# Side-chain replacements in a nanobody against a DUF1653 domain-containing protein

The target was a bacterial DUF1653 domain-containing protein.

Target sequence: MIGGTYRHFKGNLYKVLAVAKHSETEARMVVYQKLYGEQDVWVRPYDMFLDMKETPEGFVKRFQLIQEI

Starting nanobody, numbered sequentially rather than by an antibody scheme: EVQLVESGGGLVQAGGSLRLSCAASGFTLGEAPMDWYRQAPGKQRVVVASILDTGTIKYSNSVKGRFTISRDNAKNTVYLQMNSLKPEDTAVYYCAALVSLPGRKPGEYWGQGTQVTVSS

Here is the predicted structure of the unmutated complex.
Amino acid sequence: MIGGTYRHFKGNLYKVLAVAKHSETEARMVVYQKLYGEQDVWVRPYDMFLDMKETPEGFVKRFQLIQEI
Amino acid sequence: EVQLVESGGGLVQAGGSLRLSCAASGFTLGEAPMDWYRQAPGKQRVVVASILDTGTIKYSNSVKGRFTISRDNAKNTVYLQMNSLKPEDTAVYYCAALVSLPGRKPGEYWGQGTQVTVSS
């Protein structure tokens, strides 16, 4: 997961920089960076990063691993 | 070495049931997200069911209510119980794991697939 390149189901690419713990809740948080535009860094709960989407092409991962370190 | 081995496929009549098994080795199954995919002839591979290491389960709308994903951590095995099978469920079924373990190459690992054929 960490260092991997992921494709969002809409086509844009992201890199996972870290998996961190929320200091209050201890929930795992995925820290990831857009590989386009201003390359902002975002955070999302672990289960939401690994979520699934119904699309016209089928049931797919929201973020699909396409390149490992 | 991480390995996933599917079994339990076969030929079944519409309305029938099958149970697929995915035996894992080289990692502890309950610590990795696991998916069942299928690929029908001439179609792209799609997810049918997912179970996260957190216990969260998701199903494709096409199988919801008919298929059940589960895991048995003692046997290091993930299952897909398939009920009320339809000819449209005919496909090669694959299990996959997203492994991030110390001392292992992190990545997505796949089994060889098992054929499910549903006749009318």

All structures and outcomes described here were computed from predictions of the complex, and none was measured in an experiment.

## Thr54→Tyr

Replacing Thr54 with tyrosine in CDR2 was predicted to be very harmful relative to the starting design, the initial baseline. Threonine had rested against target Tyr46 and Asp47 and hydrogen-bonded to the latter. The variant could not be placed reliably, possibly because the ring was too large to sit beside this target helix.

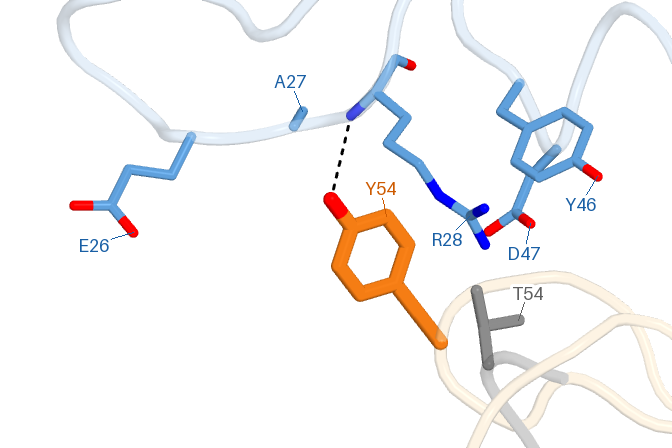
Thr54→Tyr near target Arg28, Tyr46 and Asp47, with the old side chain in gray, the new one in orange and target residues in blue. The close-ups each come from a single predicted structure, whose polar contacts are dashed; only those that persist from model to model count as bonds in the text.

## Leu52→Trp

The CDR2 replacement Leu52→Trp was predicted to be tolerated, without a gain, and was not kept. Tryptophan preserved leucine's contacts with target Asp47 and Leu50 and also reached Asp51. Losses elsewhere may have offset this: binder Thr54 let go of target Asp47, and binder Gln44 lost its hydrogen bond to the backbone of target Glu57.

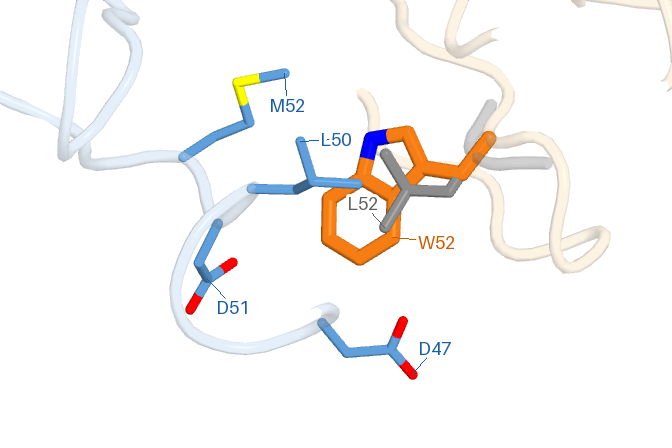
Leu52→Trp beside target Asp47, Leu50, Asp51 and Met52.

## Leu52→Tyr

With tyrosine in place of Leu52, the nanobody was far less likely to bind, by the model. No dependable arrangement emerged to show what became of the contacts with target Asp47 and Leu50. Since the larger tryptophan had been tolerated, bulk alone seemed an unlikely cause.

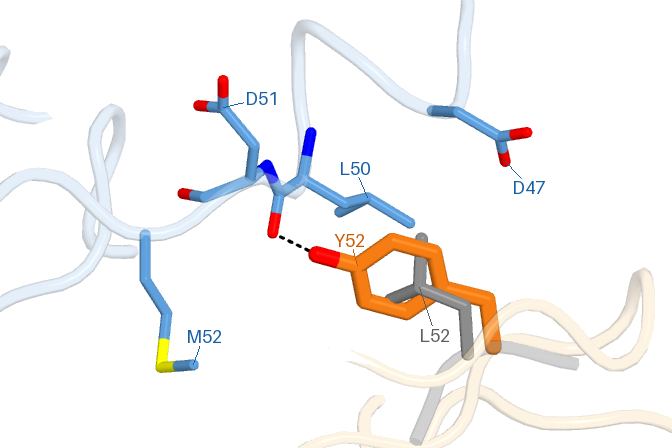
Leu52→Tyr with target Asp47, Leu50, Asp51 and Met52.

## Tyr59→Asn

Tyr59→Asn, also in CDR2, was computed to be unfavorable. The tyrosine had only grazed target Glu54 and Phe59, yet without it the nanobody's placement became uncertain. Such marginal contacts did not explain the result, although the ring may have supported the nanobody's own structure.

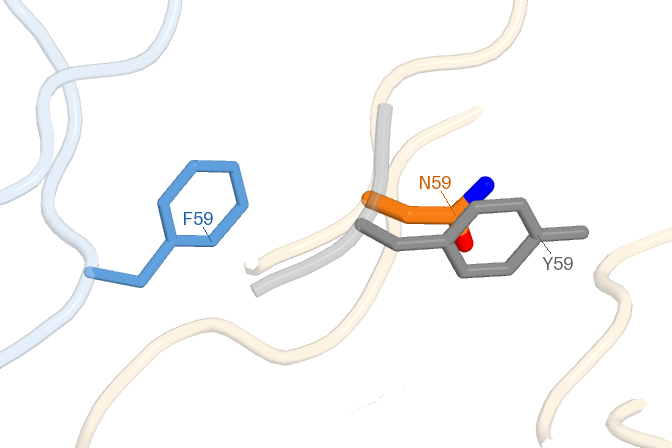
Tyr59→Asn in the binder, near Phe59 of the target.

## Pro33→Glu, Leu52→Tyr and Gly107→Ala

A variant combining Pro33→Glu in CDR1, Leu52→Tyr in CDR2 and Gly107→Ala in CDR3 was predicted to be severely damaging. In the baseline, the proline and leucine both met target Leu50, while the glycine lay at the fringe of target Leu65 and Glu68. The variant gave no reliable complex. Leu52→Tyr had done the same alone, so the other two replacements could not be judged.

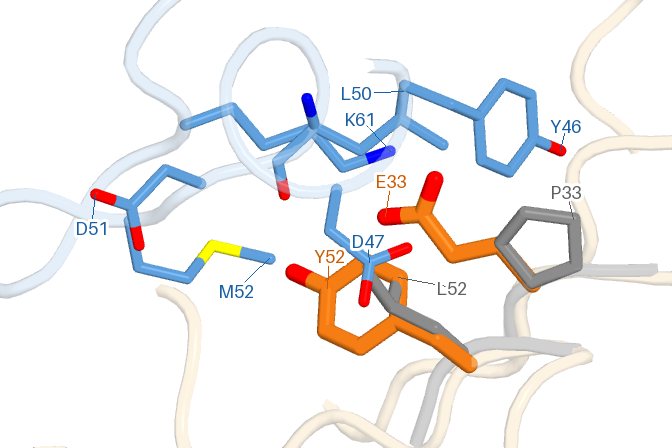
Leu52→Tyr and Pro33→Glu laid onto the earlier design's pose, near target Asp47, Leu50 and Lys61.

## Lys58→Gln

Exchanging Lys58 of CDR2 for glutamine was computed to be highly favorable. Lysine had formed a salt bridge with target Asp51 and leaned on Met52. Glutamine lay against both and hydrogen-bonded to the Met52 backbone, suggesting that a neutral amide suited this spot better than a charge pair.

Elsewhere, binder Asp35 and Ser50 gained contacts with target Lys61, and binder Val47 reached target Val60, while binder Gln44 and Asn61 released target Glu57 and Glu54, respectively. This variant became the baseline.

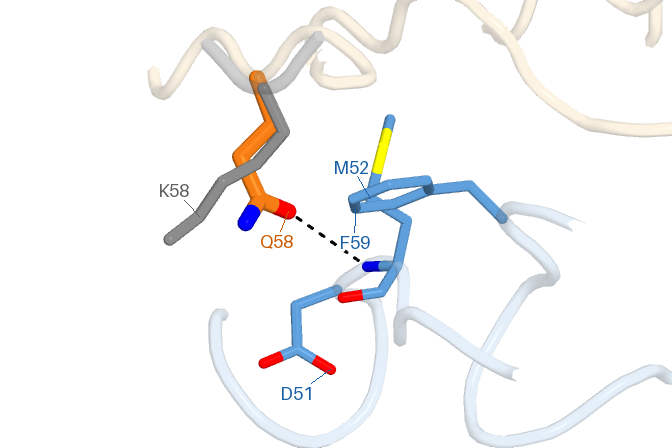
Lys58→Gln alongside target Asp51, Met52 and Phe59.

## Thr54→Asn

Asparagine in place of Thr54 was predicted to be harmful. It still hydrogen-bonded to target Asp47 but lacked threonine's close fit against Tyr46 and Asp47. Links from binder Ser50 to target Lys61 and from binder Lys105 to target Glu68 also disappeared. Taken with the tyrosine variant, this suggested that threonine's compact, branched shape mattered.

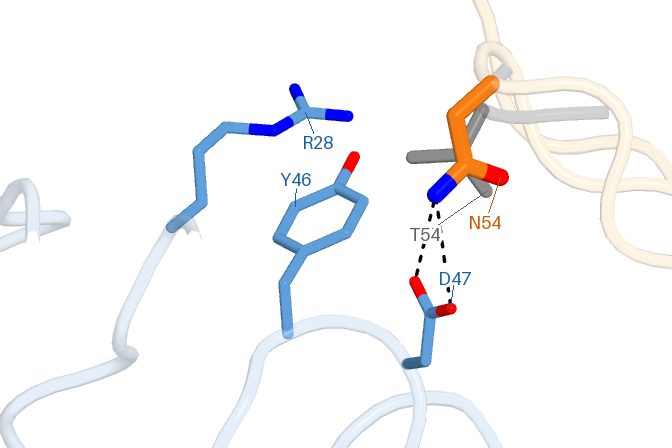
Thr54→Asn next to target Arg28, Tyr46 and Asp47.

## Pro106→Tyr

In CDR3, Pro106→Tyr was computed to be strongly unfavorable. Proline had touched target Met1, whereas tyrosine contacted both Met1 and Ile2 and made a main-chain hydrogen bond with Met1. Although further contacts appeared elsewhere, binder Ser50, Lys105 and Glu108 lost polar links to target Lys61, Glu68 and Gln64, respectively. Proline's rigidity may have held the loop in a more useful shape.

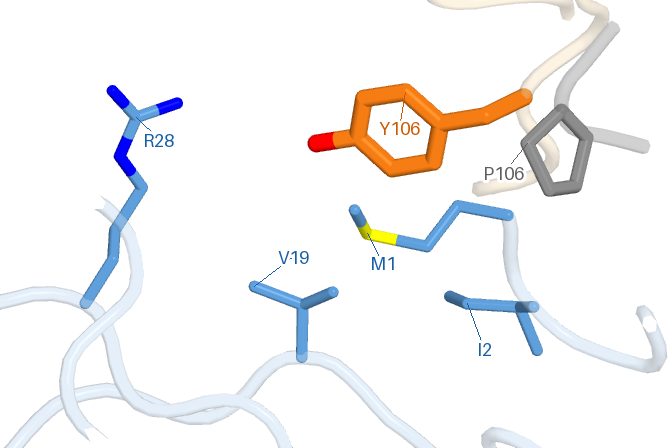
Pro106→Tyr near target Met1 and Ile2, with the old binder laid onto the new pose.

## Leu52→Lys

Leu52→Lys made binding much less likely, by the model. Lysine stayed against target Leu50 and hydrogen-bonded to its backbone, but gave up leucine's contact with Asp47 and formed no salt bridge with it. The contacts with target Val60 and Lys61 that had accompanied Lys58→Gln also vanished. A charge was perhaps poorly suited to this partly hydrophobic patch.

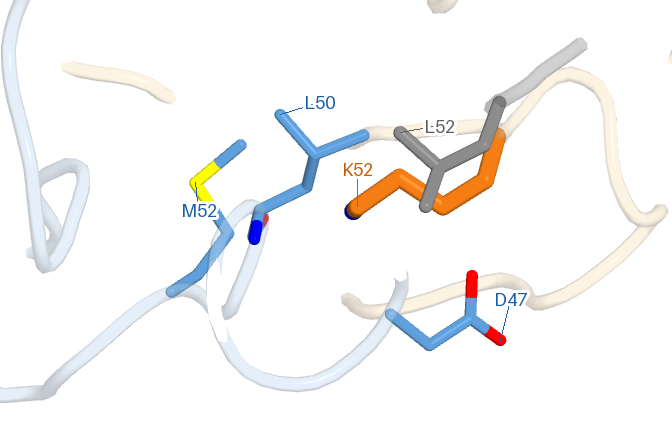
Leu52→Lys among target Asp47, Leu50 and Met52.

## Leu52→Ile

Changing Leu52 to its isomer isoleucine was predicted to be very damaging. Both side chains sat against target Asp47 and Leu50, so the local contacts offered no explanation. Farther away, several contacts with target Val60 and Lys61 were exchanged for others with Glu54 and Lys61. Branching closer to the backbone may have altered how CDR2 settled.

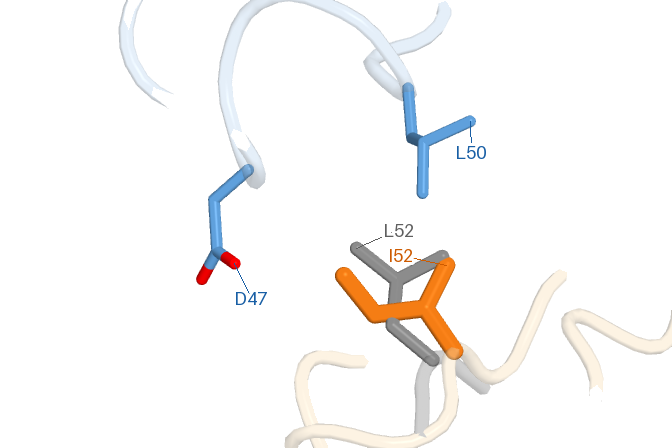
Leu52→Ile beside target Asp47 and Leu50.

## Leu98→Lys

The CDR3 replacement Leu98→Lys was predicted to be highly harmful. Leucine had made a hydrophobic contact with Leu65 on a target strand, and the lysine variant found no well-defined position on the target. Burying a charge beside that leucine would plausibly be costly.

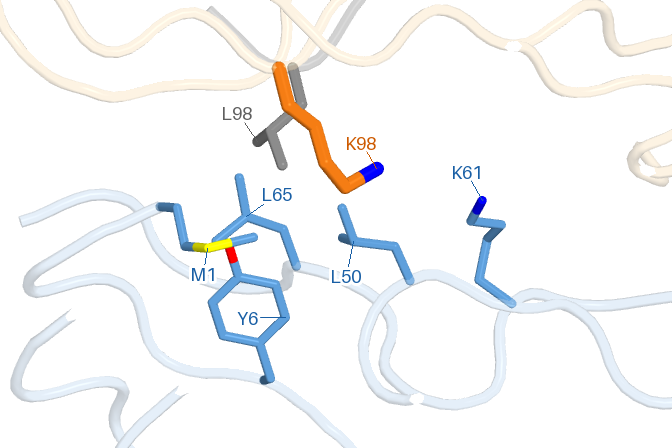
Leu98→Lys with target Tyr6, Leu50, Lys61 and Leu65.

## Tyr59→Phe

Tyr59→Phe was predicted to be harmless but brought no advantage, and the baseline kept tyrosine. Either ring merely brushed target Met52, though the variant lost the hydrogen bond from binder Ser50 to target Lys61. Compared with the earlier asparagine, this suggested that the ring mattered more than its hydroxyl.

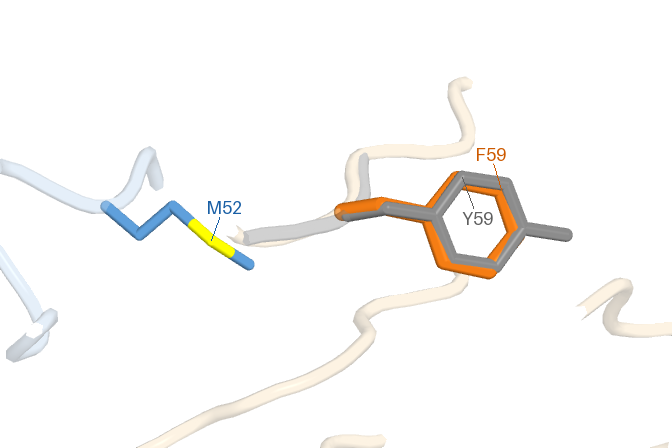
Tyr59→Phe near target Met52.

## Leu98→Phe

When phenylalanine replaced Leu98, the effect was computed to be strongly unfavorable. The complex became too uncertain to show whether the contact with target Leu65 survived. As lysine had fared similarly, the site appeared to require leucine's size and shape, with hydrophobicity alone being insufficient.

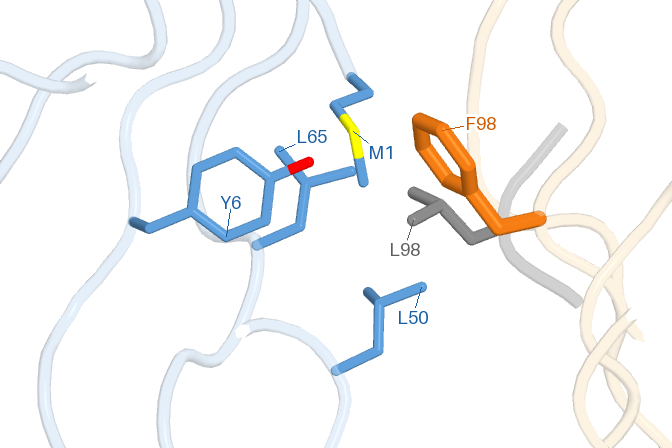
Leu98→Phe among target Met1, Tyr6, Leu50 and Leu65.

## Gly107→Tyr

Introducing tyrosine at Gly107 in CDR3 was predicted to be helpful. Glycine had scarcely reached target Leu65 and Gln67, whereas tyrosine lay against Gln67 and probably covered unused surface on that loop. Binder Asn61 regained target Glu54, and binder Glu108 recovered its salt bridge with target Lys61. In exchange, binder Asp35 and Ser50 lost contacts with that lysine, and binder Pro33 left target Leu50. The replacement joined Gln58 in the baseline.

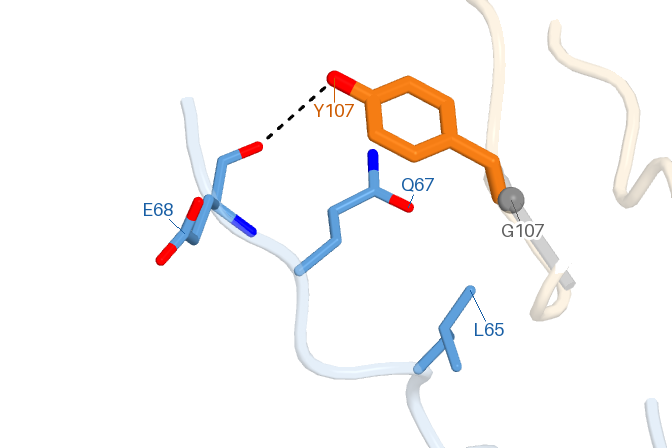
Gly107→Tyr alongside target Leu65, Gln67 and Glu68.

## Asp53→Thr

By the model, the CDR2 variant Asp53→Thr was less likely to bind. Aspartate had formed a salt bridge with target Arg28 and had both hydrogen-bonded to and rested on target Tyr46. Threonine offered only hydrogen bonds to the two, so the lost charge pairing and looser fit were plausible causes. The main-chain hydrogen bond between binder Val47 and target Phe59 was also lost.

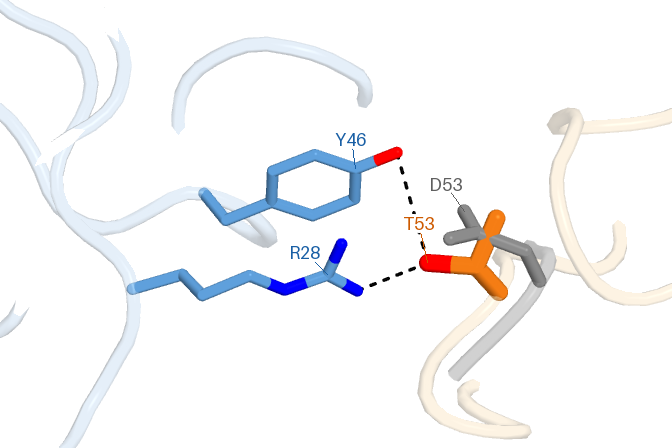
Asp53→Thr next to target Arg28 and Tyr46.

## Gln58→Pro, Leu98→Phe and Glu108→Asp

Together, Gln58→Pro in CDR2 and Leu98→Phe and Glu108→Asp in CDR3 were predicted to be severely harmful. Glutamine had engaged target Asp51 and Met52, leucine had met target Leu65, and glutamate had linked target Lys61, Gln64 and Gln67. The variant yielded no trustworthy geometry. Leu98→Phe might have sufficed, given its earlier result, but the contributions were not separated.

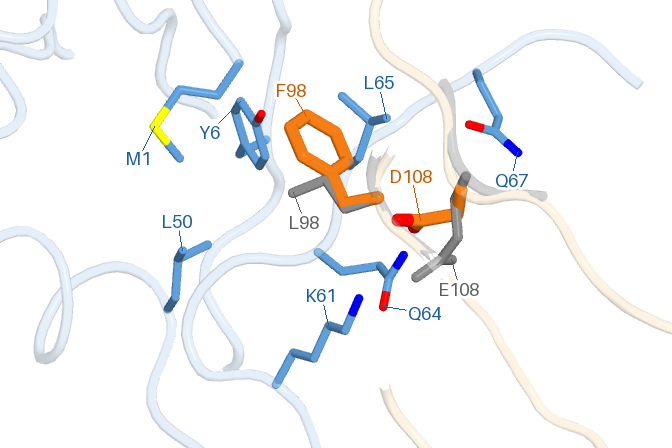
Leu98→Phe and Glu108→Asp laid onto the earlier design's pose, near target Lys61, Gln64, Leu65 and Gln67.

## Asp53→Tyr, Leu98→Ser and Tyr107→His

The combination of Asp53→Tyr, Leu98→Ser and Tyr107→His was computed to be very unfavorable. Binder Tyr53 lay against target Arg28 and Tyr46 and bonded through its backbone to Asp47, but could not replace the salt bridge. Binder Ser98 hardly reached leucine's former partner, target Leu65, and binder His107 contacted target Glu68 instead of Gln67. Any of these shifts could have contributed.

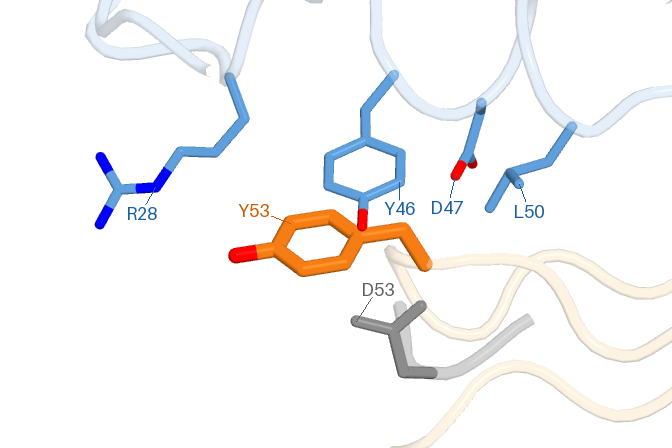
Asp53→Tyr with target Arg28, Tyr46, Asp47 and Leu50.

## Thr54→Tyr, Gln58→Leu and Glu108→His

A nanobody carrying Thr54→Tyr, Gln58→Leu and Glu108→His was far less likely to bind, by the model. The original side chains had supplied hydrogen bonds to target Asp47, Met52 and Gln64 and a salt bridge to Lys61. How the variant would sit remained unresolved. Thr54→Tyr had been very harmful alone in the earlier prediction, leaving the roles of the others unclear.

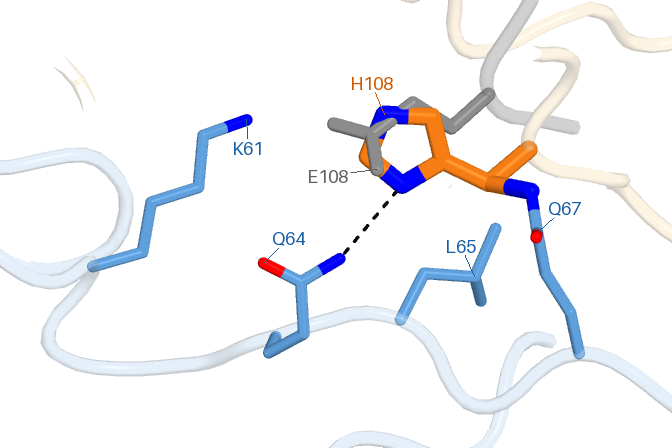
Glu108→His beside target Lys61, Gln64, Leu65 and Gln67.

## Asp35→Gln, Thr56→Lys and Ser100→Gln

Combining Asp35→Gln in CDR1, Thr56→Lys in CDR2 and Ser100→Gln in CDR3 was predicted to be advantageous. At binder position 35, a salt bridge with target Lys61 gave way to a hydrogen bond and close contact with both Lys61 and Met52. Binder Lys56 rested against target Asp47, without threonine's hydrogen bond. Binder Gln100 kept serine's bond to the backbone of target Met1, added one to that of Ile2 and settled against Met1.

The longer side chains may have filled the interface more fully, but none could be credited individually. All three were carried forward.

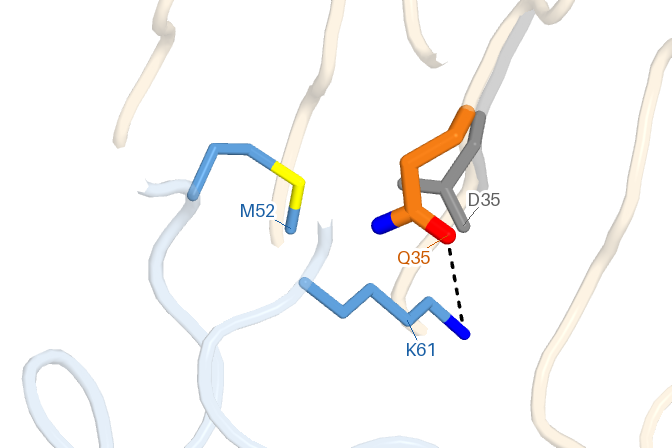
Asp35→Gln near target Met52 and Lys61.

## The resulting design

The best design carried Asp35→Gln, Thr56→Lys, Lys58→Gln, Ser100→Gln and Gly107→Tyr. Its interface was confidently predicted, and by the model it was far more likely to bind than the starting nanobody.

Final sequence: EVQLVESGGGLVQAGGSLRLSCAASGFTLGEAPMQWYRQAPGKQRVVVASILDTGKIQYSNSVKGRFTISRDNAKNTVYLQMNSLKPEDTAVYYCAALVQLPGRKPYEYWGQGTQVTVSS

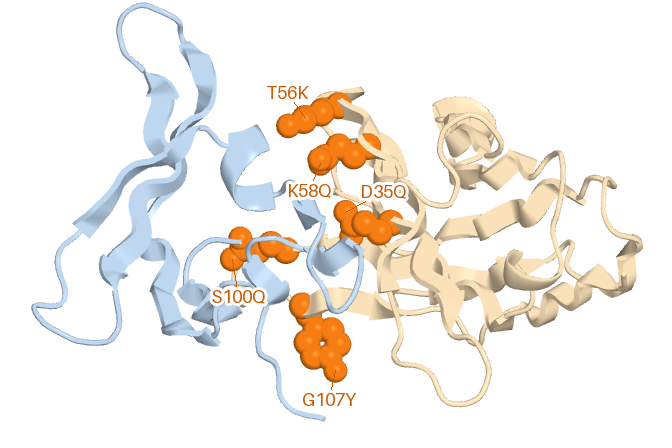
The whole final complex, with the target in pale blue, the binder in pale orange and side chains that differ from the start as orange spheres.

## What the target wants from a binder

Around target Tyr46, Asp47 and Leu50, the predictions favored a closely fitted CDR2: leucine at binder position 52, an aspartate at 53 to pair with target Arg28, and a compact threonine at 54. Glutamine at 58, bonded to the backbone of target Met52, gave the largest predicted gain. Binder Gln35 adjoined target Met52 and Lys61, while framework residues Val47, Ser60 and Asn61 covered the target strands bearing Glu54 and Phe59.

In CDR3, the predictions favored leucine at 98 against target Leu65, proline at 106 by target Met1, and tyrosine at 107 against target Gln67. Binder Glu108 supplied polar links to target Lys61, Gln64 and Gln67, though it was never varied alone. Likewise, binder Gln35, Lys56 and Gln100 were supported only as a set.

The predictions argued against tyrosine, lysine or isoleucine at binder position 52, threonine at 53, tyrosine or asparagine at 54, asparagine in place of the ring at 59, lysine or phenylalanine at 98, and tyrosine at 106. Neither extra contacts nor chemical similarity ensured a good outcome. Overall, they favored preserving the closely fitted residues while extending contact around them, chiefly with neutral side chains able to form hydrogen bonds.